# Reworking a nanobody against a DUF1573 protein

The target is a DUF1573 domain-containing protein from Bacteroidales.

Target sequence: MKHLMLLLSVFFISIATCGAKKQDNNGTPDILFEEVSHDFGRIPEKGGNVTHDFYFTNTGTAPLVIVTVSASCGCTTPKFTEKPIAPGKREKISITYSPNQRPGEFSKNAYVRTNIKGPNKKITLKIKGFVVPANK

Starting nanobody, numbered sequentially along the chain: QLQLVESGGGLVQPGGSLRLSCEASGFTFSKNKMAWYRQAPGKQRELVAFITSDGRTYYADSVKGRFTISRDNAKNTVYLQMNSLRPEDTAIYYCAKAYYTPDDTYELYWGKGTPVTVSS

Folding the sequences together gives this model.
């Protein structure tokens, strides 16, 4: 009635074997965005900031890193994770636009740089819309 | 030069199945990932599934377990098998690929789309 201990040791060895698989570090990161452009439509000048999330997936075989996201206007604020993104993982870049004191049509770019190899790999995220002037 | 032609859409009852096809030309198909997107009336276009050049697949949560993406590199064709269809799957379905232009700018290229209607 004391032979159950042998089964536990065999089970424990099986778990340890499953955890020993090495990640292939010879792969390449790659990226697929769900969209690269967003239209906020008409937004009120005094209605506060608006944010759109640009989702993407690492379609590669190595960790993907968002190195920078830059915009040329203080009206446009990117937010992104600096942590490596595992193969198959979905993540986002958030772009926030500030309409205050900016009535009229807008079209703004955010430029994404990643660790994907190659010269001049430019990923541009675009936001657009129309800021409805405050009455009076 | 770059061309994606979708087919296989149509009208189907809830619980039914459809198989979409996308024939590709103008690039080295076997070295490129391919994707299916959809756009329902009044909604933004959304990613449904993609398949990498080495056959890895990814699905949106709303279709996981019901849809299967596959590819045939000999025919330059990507497929979307859609099972257990629901009225909320009603959309225009687009074949798509990401690519870098000659000046190395990331872009998304879309086919013409194939309409799918799931009657309720």
């Amino acid at each position: 009635m004391k032979h159950l201990m042998l089964l536990l040791s065999v089970f424990f060895i099986s778990i340890a074997t499953c955890g020993a698989k090495k990640q292939d570090n010879n792969g390449t990161p790659d990226i697929l965005f769900e969209e690269v452009s967003h239209d906020f439509g008409r937004i009120p000048e005094k209605g506060g900031n608006v944010t759109h999330d640009f989702y993407f997936t690492n379609t590669g075989t190595a960790p993907l890193v968002i190195v920078t996201v830059s915009a040329s206007c203080g009206c446009t604020t990117p937010k992104f994770t600096e942590k490596p993104i595992a193969p198959g993982k979905r993540e986002k870049i958030s772009i926030t636009y500030s309409p205050n004191q900016r009535p009229g049509e807008f079209s703004k770019n955010a430029y994404v740089r990643t660790n994907i190899k190659g010269p001049n790999k430019k990923i541009t995220l675009k936001i657009k819309g129309f800021v409805v002037p405050a009455n009076k | 030069q770059l061309q994606l032609v979708e087919s296989g859409g149509g009208l189907v009852q809830p619980g039914g199945s459809l198989r979409l096809s996308c024939e590709a030309s103008g690039f080295t198909f076997s070295k490129n990932k391919m994707a299916w997107y959809r756009q329902a009336p009044g909604k933004q276009r959304e990613l449904v599934a993609f398949i990498t050049s080495d056959g890895r697949t990814y699905y949106a949560d709303s279709v996981k377990g019901r849809f299967t993406i596959s590819r045939d590199n000999a025919k330059n064709t990507v497929y979307l098998q859609m099972n257990s269809l629901r009225p909320e799957d009603t959309a225009i379905y687009y074949c798509a690929k990401a690519y870098y232009t000659p000046d190395d700018t990331y872009e998304l290229y879309w086919g013409k789309g194939t309409p799918v209607t799931v009657s309720s």

All structures and changes in binding described here are computed by a model rather than measured.

## 1. R56K+A98L

The binder's R56, in CDR2, hydrogen-bonds to the backbone of target T59 and G60 and rests against T61. A98, in CDR3, grazes target L32.

Predicted affinity falls sharply, so the starting design remains the current lead. The model cannot place this mutant reliably. Lysine may fail to reproduce arginine's spread of hydrogen bonds, or leucine may crowd target L32.

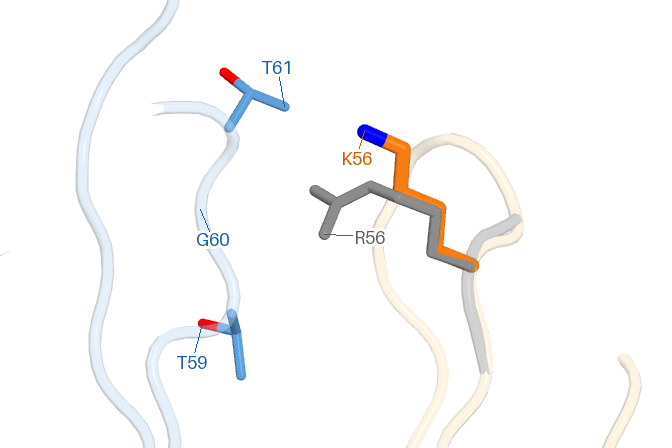
R56K overlaid on the earlier pose, with the old side chain in gray, the new one in orange, and target T59, G60 and T61 in blue. Here and below, any dashes link polar atoms that lie close in one sampled model; the discussion ignores those that don't recur across predictions.

## 2. F50L+Y106D+L108V

F50, in CDR2, lies against target L32, T57 and T59. In CDR3, Y106 contacts target F33, V36 and I123 and hydrogen-bonds to the backbones of F33 and K122, while binder L108 meets target E35 and V36.

These edits are predicted to diminish binding greatly, and no dependable pose emerges. Removing two aromatic rings and putting a charge beside hydrophobic residues probably undermines the packing.

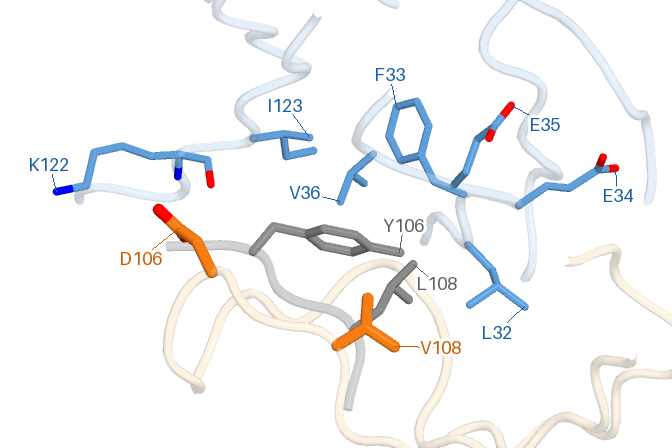
Y106D+L108V overlaid on the earlier pose, near target F33, E35, V36 and I123.

## 3. Y58F+D104S+Y106L

Y58, in CDR2, touches target G88. In CDR3, D104 contacts target N120, and Y106 lies against target F33, V36 and I123. Both form main-chain hydrogen bonds with target K122.

Predicted affinity is much lower. The nanobody shifts, leaving F58, S104 and L106 only skimming target T57, N120 and K122, respectively, and binder L108 loses target E35. Losing the backbone pairing likely loosens CDR3's hold.

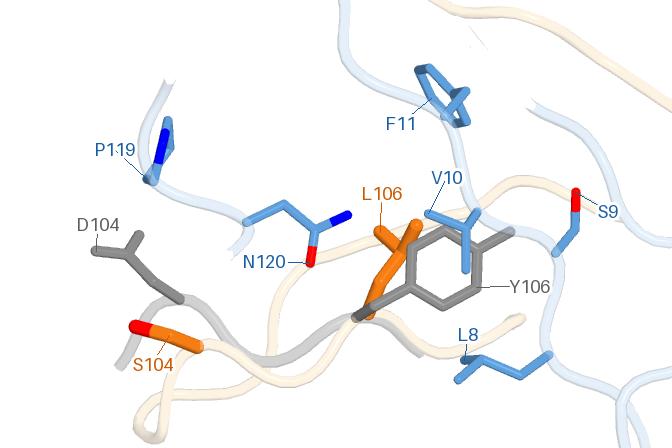
Y106L+D104S with the old binder overlaid on the new pose, alongside target L8 to F11, P119 and N120.

## 4. F50S+Y106E

Binder F50 covers target L32, T57 and T59, and binder Y106 covers target F33, V36 and I123.

The result is a steep fall in predicted affinity, with the binding position unresolved. A small polar serine and a charged glutamate are probably poor substitutes for rings on these largely nonpolar surfaces.

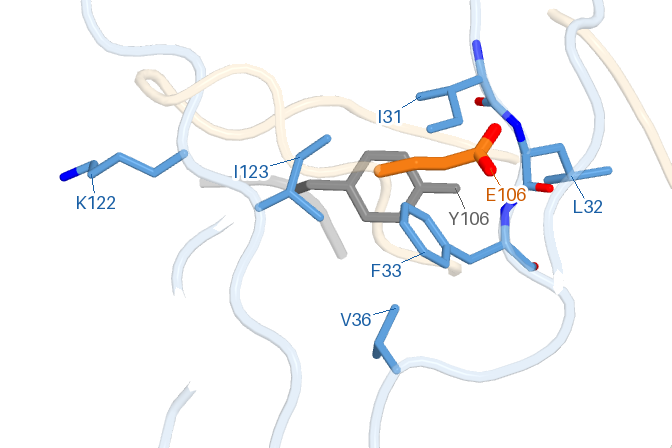
Y106E overlaid on the earlier pose, among target F33, V36, K122 and I123.

## 5. K33Y+T52I+D103E

K33, in CDR1, forms a salt bridge with target D30 and leans on L32 and T59. T52, in CDR2, brushes target T59, and D103, in CDR3, uses its backbone to hydrogen-bond to target K122.

This mutant's predicted affinity is far below the current lead's. It has no trustworthy pose to explain why, although two larger side chains may compete for room near target T59.

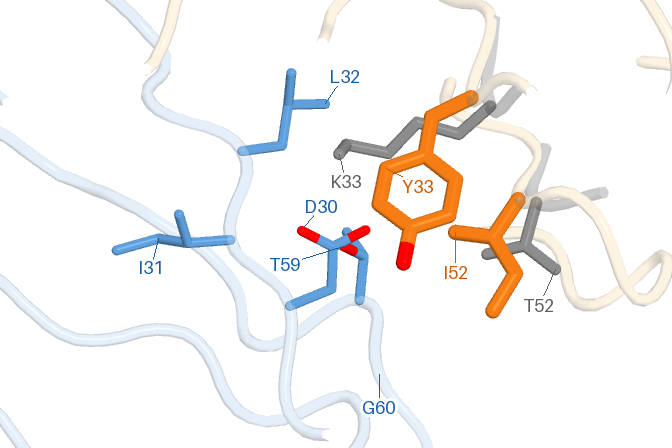
K33Y+T52I overlaid on the earlier pose, beside target D30, L32 and T59.

## 6. K33T+A98F

Binder K33 pairs with target D30 and contacts L32 and T59. Binder A98 only just reaches the same leucine.

Predicted affinity falls a long way, and the model settles on no clear arrangement. Threonine may be too short to replace lysine's packing, and phenylalanine may be too large for position 98.

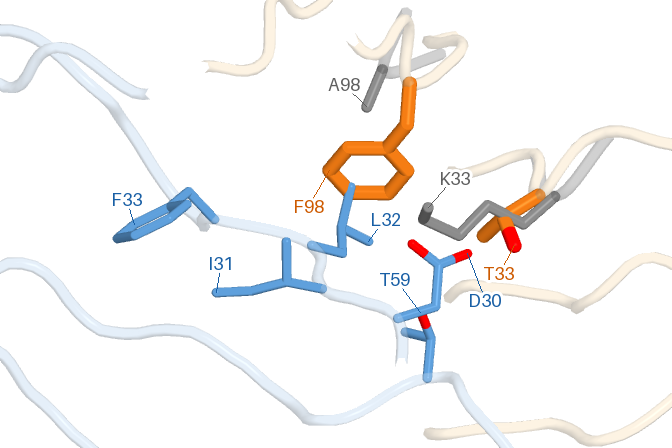
K33T+A98F overlaid on the earlier pose, around target D30, L32 and T59.

## 7. K33Y+D103W

The binder's K33 supplies the salt bridge to target D30, and its D103 supplies a backbone hydrogen bond to target K122.

The pair is predicted to diminish binding severely. Y33 keeps contact with target L32 and T59 and hydrogen-bonds to the I31 backbone, but W103 finds no lasting partner. The pose moves, separating binder Y58 from target G88 and binder L108 from target E35. The new hydrogen bond apparently cannot offset these losses.

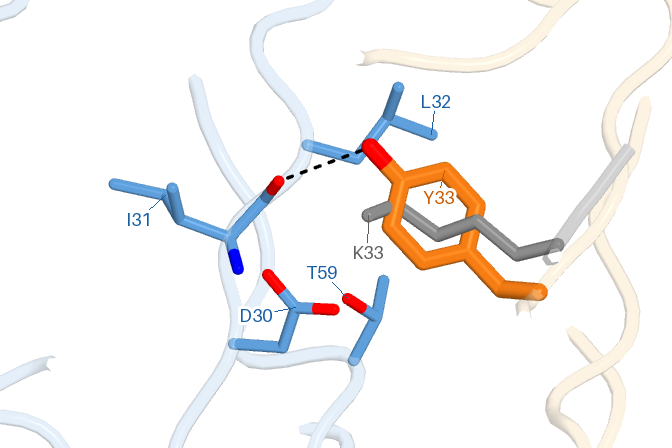
K33Y beside target D30, I31, L32 and T59.

## 8. K33L+T105E

Binder K33 lies across target L32 and T59 and pairs with D30. T105, in CDR3, makes only glancing contact with target K122.

Predicted affinity rises, and this mutant becomes the current lead. L33 gives up the salt bridge but stays against target L32 and T59. E105 rests on target K122 and hydrogen-bonds to T124, while binder Y58 loses its packing with target G88. Leucine may suit the nonpolar patch, and glutamate reaches farther along the target strand, so either edit could account for the gain.

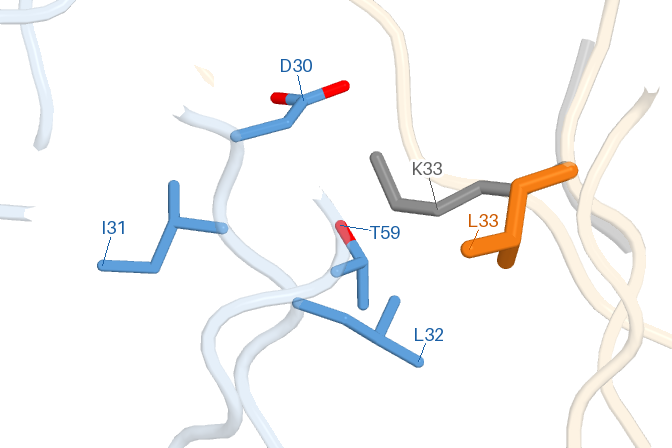
K33L beside target D30, I31, L32 and T59.

## 9. D54S+Y100D

D54, in CDR2, lightly touches target T61. Y100, in CDR3, lies against target K121.

Compared with the current lead, predicted affinity is much lower, and the pose is uncertain. An aspartate near lysine can look attractive, but tyrosine's ring may provide packing along the lysine's hydrocarbon stem that a short acid cannot. A contribution from D54S is also possible.

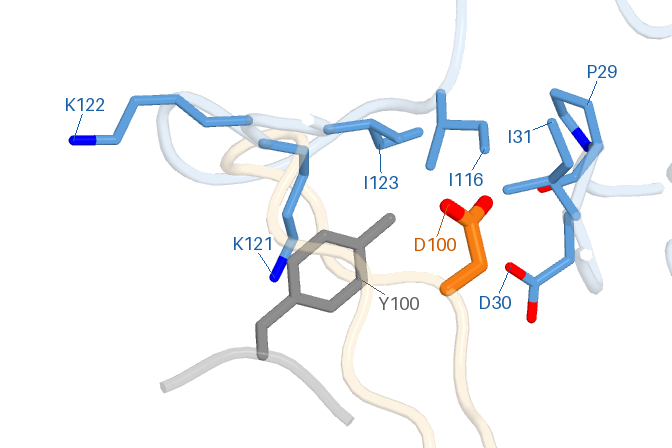
Y100D overlaid on the earlier pose, near target D30, I116 and K121.

## 10. F50W+Y58W

Binder F50 sits on target L32, T57 and T59. Nearby, Y58 now only skims target T57, G88 and R90.

A large drop in predicted affinity follows, without a reliable model of the complex. Both positions stay aromatic, so the trouble may be size, with two tryptophans crowding the surface around target T57.

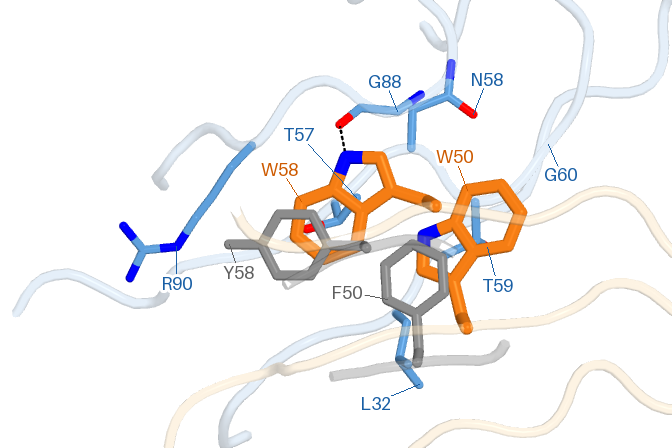
F50W+Y58W near target L32, T57, T59, G88 and R90.

## 11. A98P+L108F

These positions lie toward opposite ends of CDR3. A98 grazes target L32, and L108 contacts target E35.

The edits are predicted to boost binding and join K33L+T105E in the current lead. P98 and F108 both press against target L32. Binder Y58 also gains contact with target R90, and E105 forms a salt bridge with target K122. Fuller burial of the target leucine is a plausible cause, and proline may also stiffen the loop.

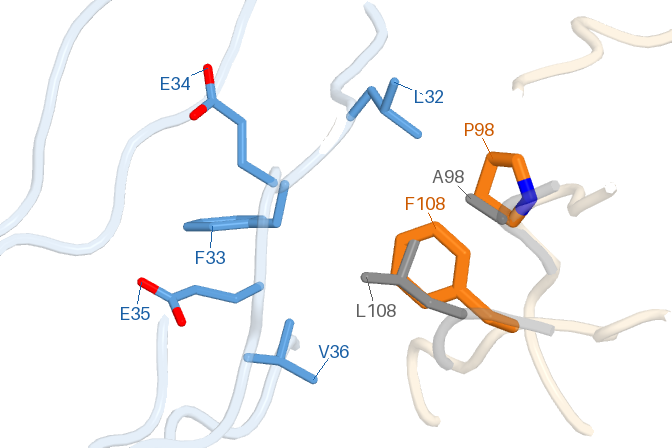
L108F+A98P alongside target L32 to V36.

## 12. K31I+D104G

K31, in CDR1, has no consistent contact with the target. Binder D104 touches target N120 and K121 and pairs with the K122 backbone.

Predicted affinity is essentially unchanged, so neither edit is kept. The binder's new I31 also lacks a partner, while G104 sheds the packing but preserves the main-chain hydrogen bond. This suggests that position 104 works mostly through its backbone.

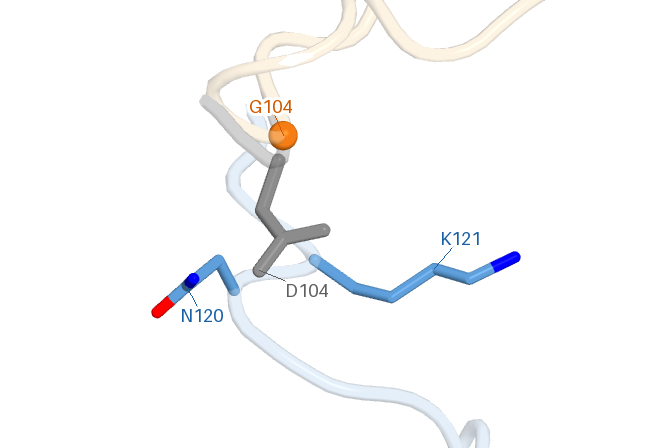
D104G beside target N120 and K121.

## 13. L33W+Y100L+Y106T

Binder L33 contacts target L32 and T59, and Y100 contacts target K121. Binder Y106 rests on target F33, V36 and I123 and now hydrogen-bonds to the backbones of I31, F33 and K122.

Predicted affinity falls heavily, and the mutant cannot be positioned with confidence. Threonine probably cannot span the site that tyrosine fills, though added bulk at 33 and the lost ring at 100 may also matter.

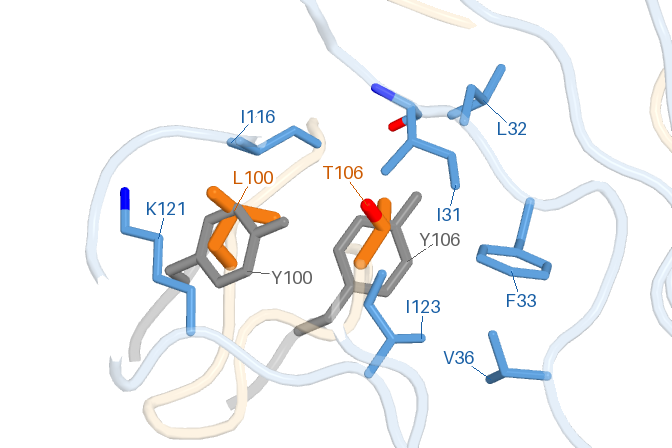
Y106T+Y100L overlaid on the earlier pose, near target F33, V36, K121 and I123.

## 14. F50Y+F108Y

Each edit adds a hydroxyl to a binder ring that touches target L32. F50 also meets target T57 and T59.

Predicted affinity is far lower. Y50 keeps the same neighbors, whereas Y108 exchanges its packing against target L32 for a hydrogen bond to the target's F33 backbone. Uncovering the leucine or burying a polar group could be costly, but the contacts do not fully explain so large a loss.

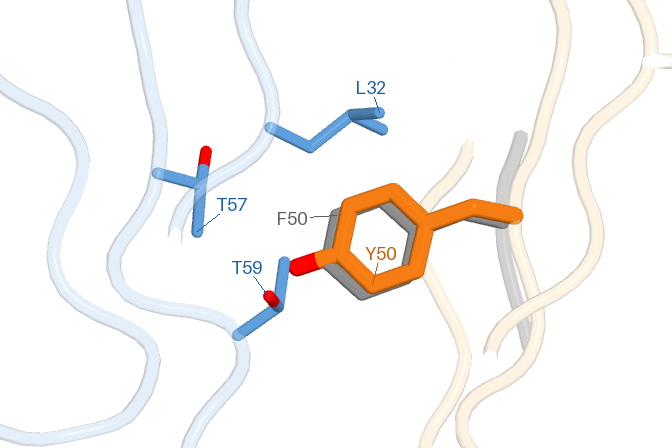
F50Y against target L32, T57 and T59.

## 15. A35Y+E105Y

A35, in CDR1, just reaches target L32. Binder E105 lies against target K122 and forms a salt bridge with it.

This combination is predicted to diminish binding substantially and yields no convincing pose. Tyrosine may overfill the space at 35, and at 105 it removes the charge that complements the target lysine.

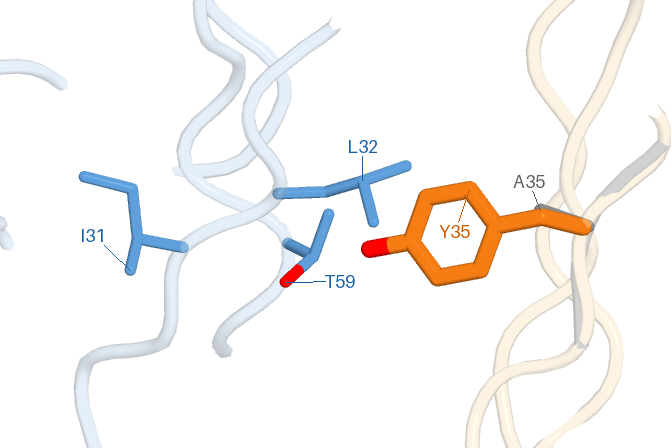
A35Y overlaid on the earlier pose, near target I31, L32 and T59.

## 16. R56Y+Y106L

Binder R56 hydrogen-bonds to the backbone of target T59 and G60. Binder Y106 combines backbone hydrogen bonds with packing against target F33, V36 and I123.

Predicted affinity drops far below the current lead's, and the placement is unclear. Leucine is hydrophobic but lacks tyrosine's ring and hydroxyl, which may both be needed. Replacing the arginine probably disturbs the CDR2 hydrogen bonds as well.

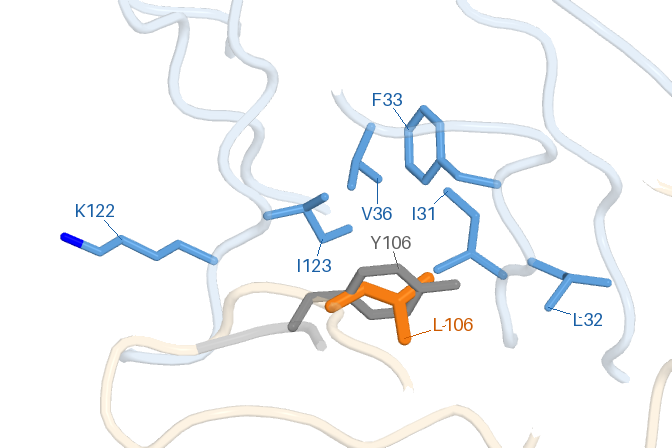
Y106L overlaid on the earlier pose, among target I31, F33, V36 and I123.

## 17. T101D+D104G+E107T

In CDR3, neither T101 nor E107 holds a stable contact with the target. D104 touches target N120 and K121 and pairs with the K122 backbone.

Predicted affinity is higher, making this mutant the current lead. D101 and T107 still lack steady partners, and G104 retains only the backbone pairing. Binder Y58 gains a hydrogen bond to target R90, the D103 backbone gains one to target K122, and E105 bonds to the target's T124 backbone while losing its salt bridge.

Because D104G made little difference alongside K31I, the benefit may depend on the other edits or on the combination, perhaps through a change in loop shape.

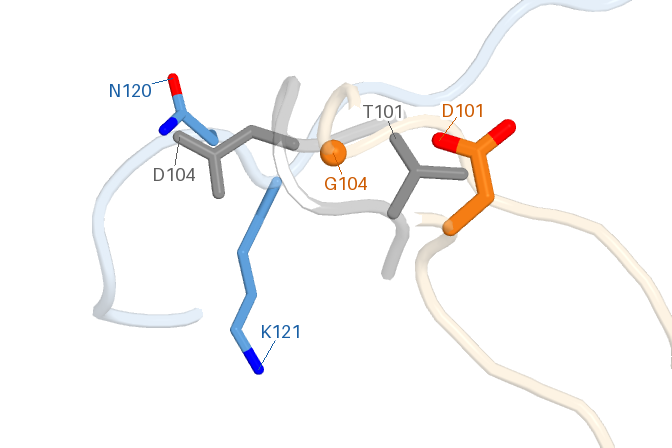
D104G+T101D near target N120 and K121.

## What this target wants from a binder

The best design carries K33L+A98P+T101D+D104G+T105E+E107T+L108F. Its predicted affinity is far higher than the starting nanobody's, and its interface is modelled with confidence.

Final sequence: QLQLVESGGGLVQPGGSLRLSCEASGFTFSKNLMAWYRQAPGKQRELVAFITSDGRTYYADSVKGRFTISRDNAKNTVYLQMNSLRPEDTAIYYCAKPYYDPDGEYTFYWGKGTPVTVSS

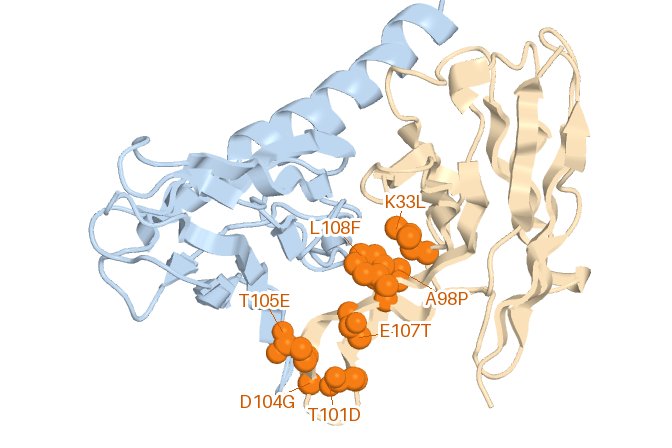
The final complex, with the target in pale blue, the binder in pale orange, and side chains that differ from the start as orange spheres.

The predictions favor a close hydrophobic enclosure around target L32, built from binder L33, L47, F50, P98 and F108. The salt bridge to target D30 appears dispensable. They also favor tyrosine at binder position 106, where it covers target F33, V36 and I123 and hydrogen-bonds to the target backbone. Every mutant that replaces it has much lower predicted affinity, although each carries other edits too.

Along the target strand from K122 to T124, the favored pattern is backbone hydrogen bonding from binder positions 103, 104 and 106, with glycine sufficient at 104 and glutamate at 105. Around this core, binder Y100 meets target K121, R56 holds the backbone of target T59 and G60, and Y58 engages target R90. Framework residues Y37 and Q44 add hydrogen bonds to the target's F33 backbone and H38, respectively.

The predictions disfavor combinations that put large rings at binder positions 33, 35 or 98, add hydroxyls to both F50 and F108, or replace F50, R56, Y100 or Y106. Since no edit is tested alone, these preferences are firmer for the combinations than for any single residue.